Interviewer: The target is a PknH-like extracellular domain-containing protein from Actinomycetes, and the binder is an 82-residue minibinder.

Target: MKSKDELEDLLLGIDDLPAGWSQDPPTDEGNKYFCDYDPPAEEKFRASRDFTKGGGVSAELARVAIRQFESVEDAKASWDALVKALKTCKSEVYEGSELTYTPMSAPKVGDASAGVKIETDGTTLLQNFVLVGPVMISAGGGGLASADADLAIELAEAQVARYSQGAKQ

Starting binder: MKKISEEEKKEIKERLSKFGDIDFDNFKKEVGDFKEAYEELRRHLNGYSFLHAHMGMSKEVVKKNLKLVEEELIEKYKKENQ

Modelled complex:
């Protein structure tokens, strides 16, 4: 069981991103769940980092996160709920805009993985979720004009690898 | 040509205020009532609101970027009005 500080040390940093990206200030807001996803267990610790490239009308962002549950069983239960939500939700209305959800391939890493493309009003977000023991890892990115699918995959693979190496210790 | 309504401006102002003190008065002064400028601002506001809610982009980062959007749109529509 890792502490919050240990999870933060396992997050990818700015040196893991291509040139042109910057690390954003820490965030403690904005936790919109996917449709009616209602995880049966709450995470005990959560760590995340956000990154931005560009700005204004052409901003792109990336995010990595590690959500640690009390047990492997809790993580798996929350994972199963996520997968169920991804299968059943195709769209929802949020703040007057329609969000559409399209399943996508995720890298084959960790114990299980799943991916979703989220689109609204010209903005695209690509999210990869990976179950690894007692944690759920998310890695993704998007932008107001474009989304880099290759980067989203690379971030997911790198974050899983970094977490898995640190978890052995 | 096409004019934004006062009700539409009020809606945009309310949504911008969610992210802090963003100077909407200067935007209105510079673009007047030109509806296309406000529609474009609303599209980007929708995008940043989505990124805030879904990816956890902080209100501070959203605020900074919405200010940049206003500046870019002012410049765009200032040129198109000449």
């Amino acid at each position: 069981m890792k502490s919050k500080d240990e999870l933060e040390d396992l997050l990818l940093g700015i040196d893991d991103l291509p040139a042109g990206w910057s690390q954003d200030p820490p965030t403690d807001e904005g936790n919109k769940y996917f449709c009616d996803y209602d995880p049966p267990a709450e995470e005990k610790f959560r760590a995340s980092r956000d990154f931005t490239k560009g700005g204004g009308v052409s901003a792109e962002l990336a995010r990595v996160a590690i959500r640690q549950f009390e047990s492997v069983e809790d993580a798996k239960a929350s994972w199963d709920a996520l997968v169920k939500a991804l299968k059943t939700c195709k769209s929802e209305v949020y703040e007057g805009s329609e969000l559409t959800y399209t399943p996508m391939s995720a890298p084959k890493v960790g114990d299980a993985s799943a991916g979703v493309k989220i689109e609204t009003d010209g903005t695209t977000l690509l999210q990869n979720f990976v179950l690894v023991g007692p944690v759920m890892i998310s890695a993704g990115g998007g932008g107001l004009a474009s989304a880099d699918a290759d980067l989203a995959i690379e971030l997911a693979e790198a974050q899983v690898a970094r977490y898995s190496q640190g978890a052995k210790q | 040509m096409k004019k934004i309504s006062e009700e539409e401006k009020k809606e945009i102002k309310e949504r911008l205020s969610k992210f802090g003190d963003i100077d909407f008065d200067n935007f209105k002064k510079e673009v007047g009532d030109f509806k296309e400028a406000y529609e474009e601002l609303r599209r980007h506001l929708n995008g940043y609101s989505f990124l805030h809610a879904h990816m956890g982009m902080s209100k501070e980062v959203v605020k900074k970027n919405l200010k940049l959007v206003e500046e870019e749109l002012i410049e765009k529509y200032k040129k198109e009005n000449q």

What is the site like?

Designer: It is a sheet bearing the target's hydrophobic L61, L99, I118 and L125, bordered by loops carrying K32, V57, D121 and L144. Binder helix 3 lies against it, with helix 4 alongside. All structures and outcomes here are computed, and none is confirmed by experiment.

Interviewer: Each candidate is compared with the template, the best design so far. What does A53L/L68F do?

Designer: It gives a predicted loss. On helix 3, leucine keeps alanine's contact with target Y94 but loses the backbone hydrogen bond to target K32, perhaps through its bulk. On helix 4, residue 68 only grazes the target either way.

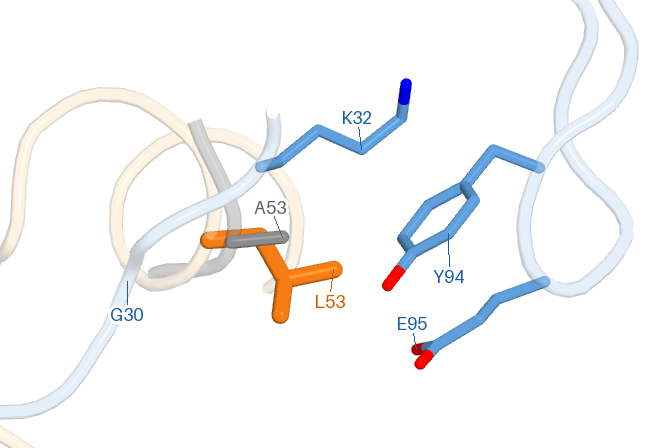
A53L near target K32 and Y94, with the old side chain gray, the new one orange and target residues blue. In every panel, a dashed line is a polar contact in that particular model; the description keeps to bonds found in a majority of the models.

Interviewer: And N46H/M55Y, both on helix 3?

Designer: Predicted binding is much stronger, and this becomes the template. Histidine trades asparagine's hydrogen bond to target D121 for one to T120, and touches S97. Tyrosine keeps methionine's contacts with target L61, R63 and L125. Its ring may cover that surface better, but neither edit can take sole credit.

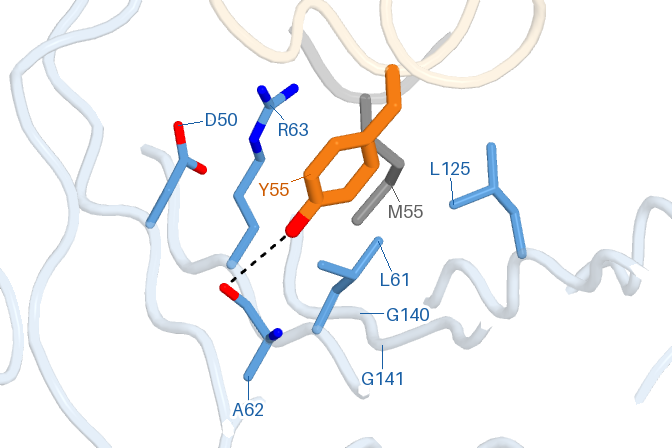
M55Y beside target L61, R63 and L125.

Interviewer: What about H44L/H54M, on the same helix?

Designer: This is predicted to bind better, so both edits carry forward. Leucine adds target L144 to histidine's contact with V57. Residue 54, which in the template touches only target L99, now meets K32, F34, I118 and L125. Nonpolar side chains plausibly suit these greasy patches, though their separate effects are unknown.

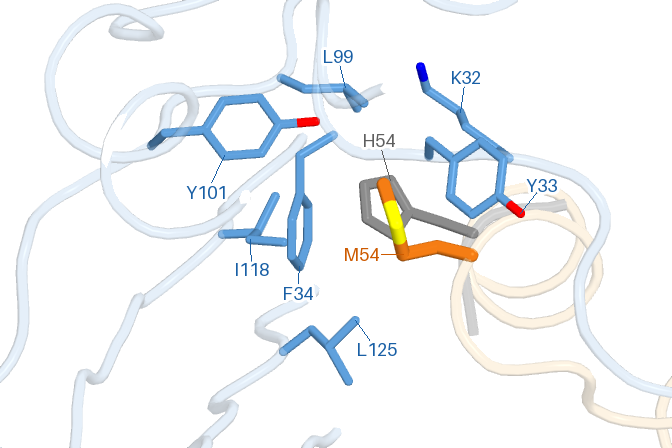
H54M among target K32, F34, I118 and L125.

Interviewer: How does V69A/E72Y fare on helix 4?

Designer: Predicted binding is weaker. The shorter alanine no longer reaches target V57, and tyrosine lacks glutamate's hydrogen bond to that residue's backbone. Both probably loosen the hold on this loop.

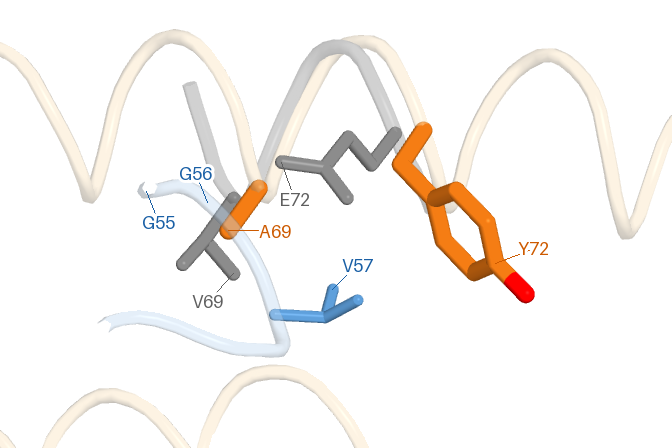
V69A/E72Y beside target G55, G56 and V57.

Interviewer: Back on helix 3, Y48K/A53E?

Designer: That brings a large predicted loss. Lysine still touches target L144 but gives up tyrosine's hydrogen bond to the target G56 backbone. Glutamate keeps alanine's backbone bond to target K32 and loses the one to N31. Partly burying new charges may be costly.

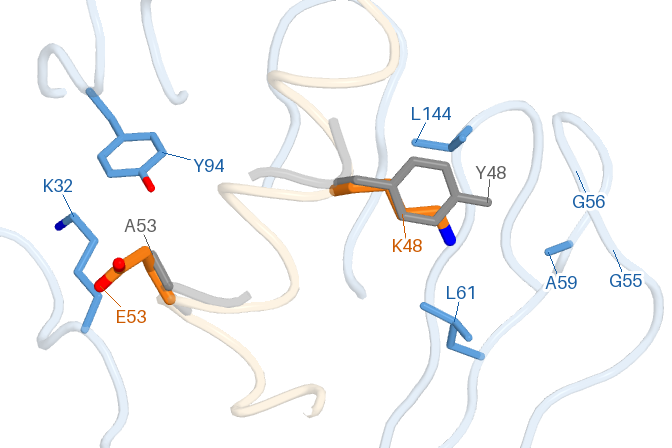
Y48K/A53E near target K32, G56, Y94 and L144.

Interviewer: What happens with R43E/F50L, also on helix 3?

Designer: It is predicted to bind worse. Glutamate drops arginine's hydrogen bond to the target D121 backbone and puts one acid near another. Leucine is hydrophobic but smaller than phenylalanine, and loses target I118 and T123.

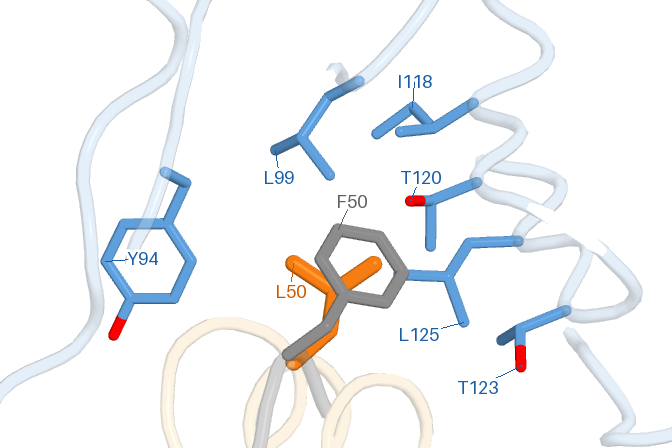
F50L among target L99, I118, T120, T123 and L125.

Interviewer: And F50G/S58N?

Designer: Predicted binding is far weaker. Glycine leaves phenylalanine's hydrophobic pocket empty and may destabilize the helix. In the following loop, asparagine bonds to the backbone of target P25 and P26, where serine merely brushed T27, but that apparently cannot compensate.

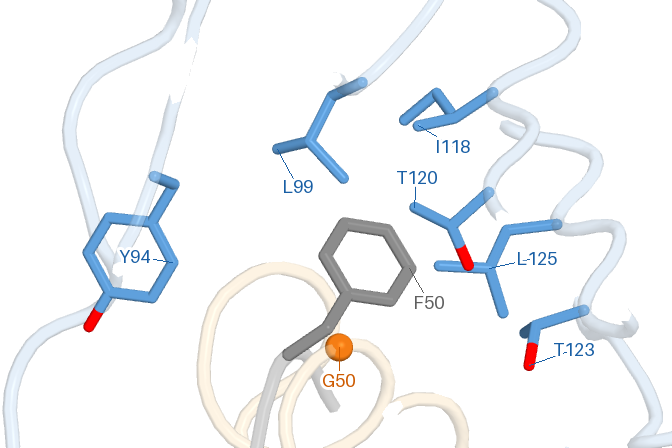
F50G facing target L99, I118 and L125.

Interviewer: What about G56Q/N65H, in that loop and helix 4?

Designer: Predicted binding is essentially unchanged, so the template stays. Glutamine replaces glycine's backbone bond to target T27 with hydrogen bonds to G30, R46 and R63. Histidine preserves asparagine's bond to the target G56 backbone. Exposed polar bonds compete with water, which may limit their value.

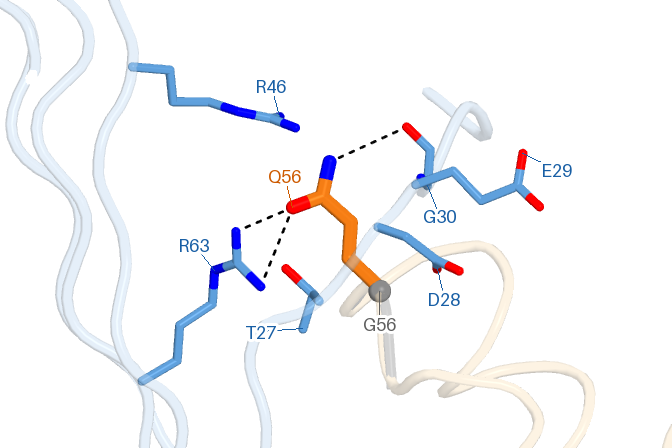
G56Q near target T27, G30, R46 and R63.

Interviewer: How about G47N/Y55R on helix 3?

Designer: The result is a predicted loss. Asparagine bonds to target D121 and T123 where glycine made little contact, yet binder L44 and L51 lose contacts, suggesting crowding. Arginine gives up tyrosine's contact with target L61 and brings positive charge close to R63.

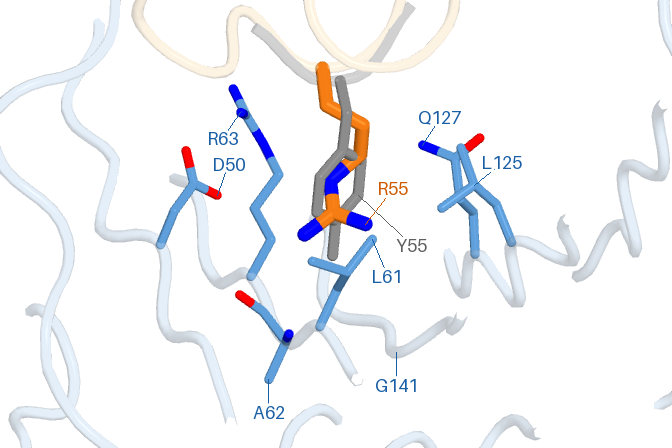
Y55R beside target L61, R63 and L125.

Interviewer: And M54H/Y55M, restoring the starting residues?

Designer: Predicted binding is about level. Histidine loses target I118 and L125, while methionine at 55 retains L61, R63 and L125 and adds Q127, G140 and G141. The edits may offset each other, or the earlier predicted gains may owe more to H46 and L44.

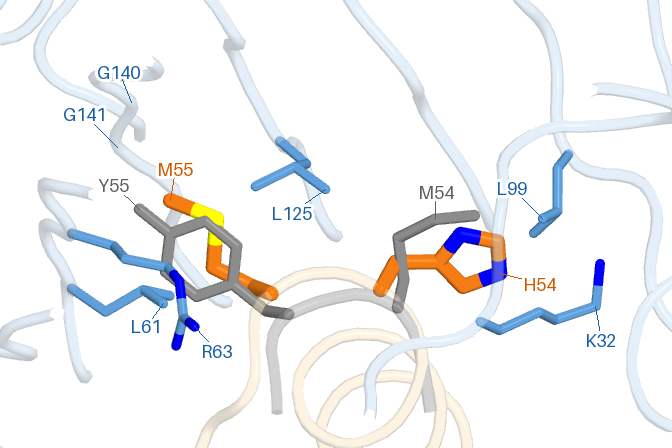
M54H/Y55M near target K32, L61, R63 and L125.

Interviewer: What does M57N/V69L do?

Designer: There is no clear predicted change. Asparagine in the loop swaps methionine's contact with target L61 for a backbone bond to T27. Leucine keeps valine's contacts and adds target L144, but binder Y48 loses its bond to target G56. These look like even trades.

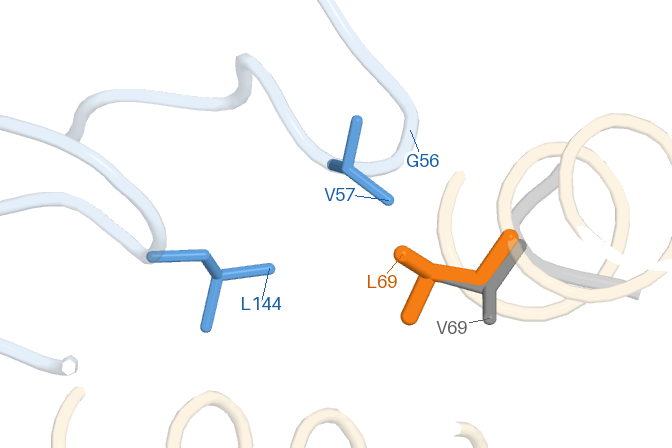
V69L beside target G56, V57 and L144.

Interviewer: And G47H/E72T?

Designer: This candidate is predicted to bind much worse. Histidine bonds to target T123 and presses against L144, while binder L51 and Y48 lose those respective partners, again suggesting little room at 47. Threonine also lacks glutamate's bond to the target V57 backbone.

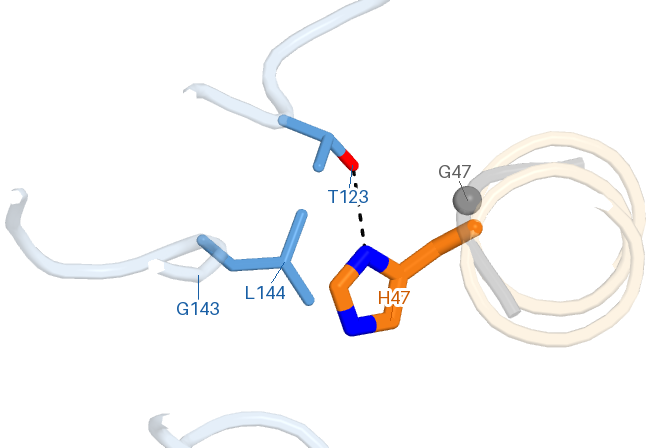
G47H against target T123, G143 and L144.

Interviewer: What of Y48V/N65D?

Designer: Predicted binding holds steady. Valine keeps target L144 but loses tyrosine's bond to target G56, while aspartate bonds to that backbone as asparagine did. So tyrosine's bond seems dispensable here, and losing it is unlikely to explain Y48K/A53E alone.

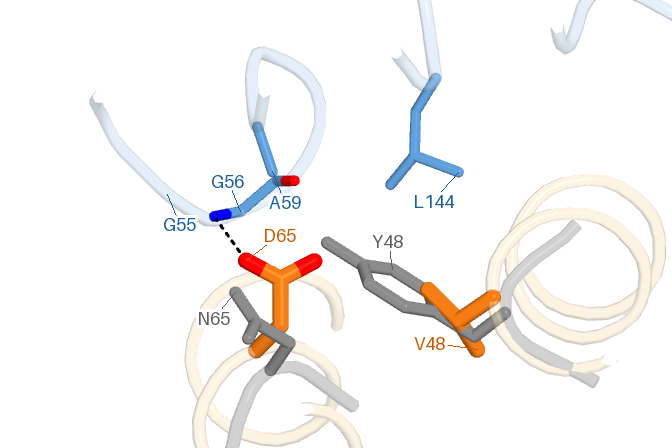
Y48V/N65D near target G56 and L144.

Interviewer: How does L44I/F50E compare?

Designer: The predicted loss is large. Isoleucine no longer reaches target L144. Glutamate bonds to target S97 but abandons phenylalanine's contacts with I118, T123 and L125. A charge probably suits this hydrophobic pocket poorly.

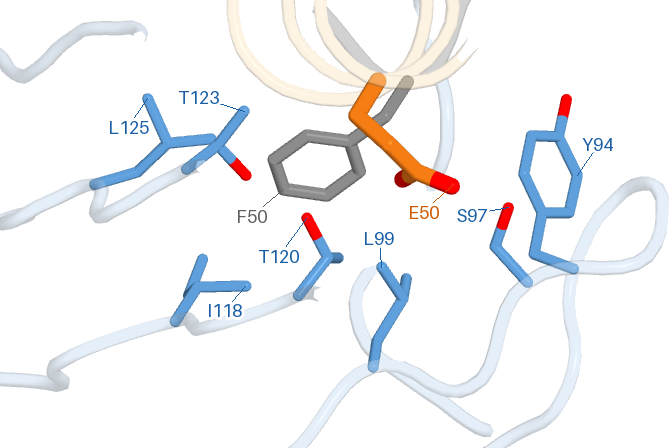
F50E near target S97, L99, I118 and L125.

Interviewer: And R43H/L73I?

Designer: Predicted binding weakens. Histidine still bonds to target D121, though no longer to its backbone, and on helix 4 isoleucine loses leucine's faint touch on target V57. These small shifts explain little, though arginine's positive charge may matter beside the aspartate.

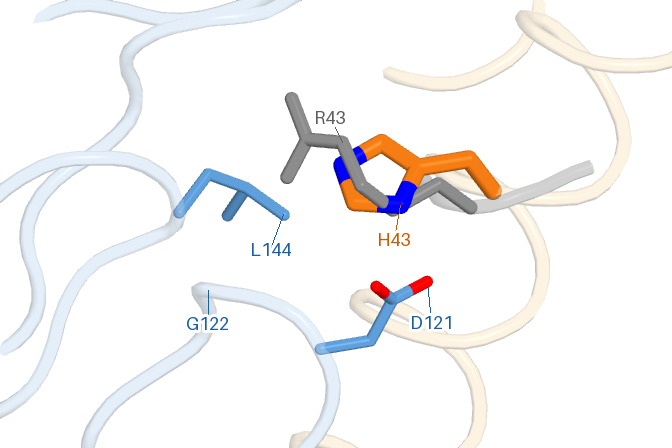
R43H beside target D121 and G122.

Interviewer: What about G56Y/E72D?

Designer: It is predicted to bind about equally well. The new tyrosine lies across target L61, R63 and L125, but binder Y55 loses L61 and L125, so one ring seems to replace the other. Aspartate preserves glutamate's bond to the target V57 backbone.

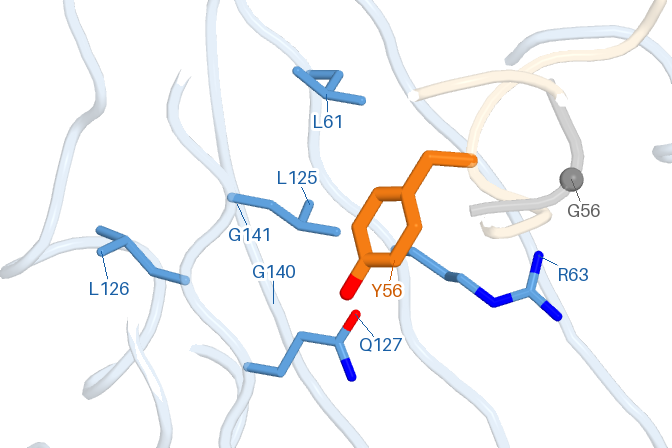
G56Y against target L61, R63, L125 and Q127.

Interviewer: Which design comes out best overall?

Designer: The template carrying H44L/N46H/H54M/M55Y. It is predicted to bind far better than the start, with a confidently modelled interface.

Final binder: MKKISEEEKKEIKERLSKFGDIDFDNFKKEVGDFKEAYEELRRLLHGYSFLHAMYGMSKEVVKKNLKLVEEELIEKYKKENQ

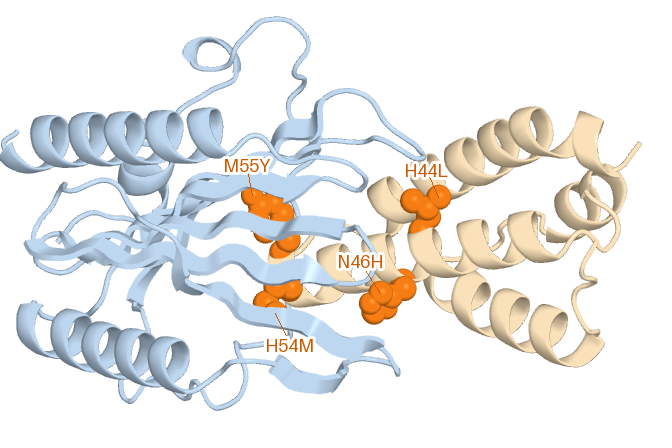
The final complex, with the target pale blue, the binder pale orange and side chains differing from the start as orange spheres.

Interviewer: So what does this target want from a binder?

Designer: The predictions favor a hydrophobic face on helix 3: F50 against target L99, I118 and L125, L51 against L61, and tyrosine or methionine at 55 beside R63. They also favor L44 by target V57 and L144, H46 by T120 and R43 by D121. Binder 54 accepts methionine or, alongside M55, histidine. Helix 4 does best with valine or leucine at 69 and an acid at 72.

Since the edits come in pairs, single assignments remain inferences. Still, the predictions argue against shrinking F50, enlarging G47 or A53, and placing charge at 48, 50 or 55. Extra hydrogen bonds around the rim bring no clear predicted gain.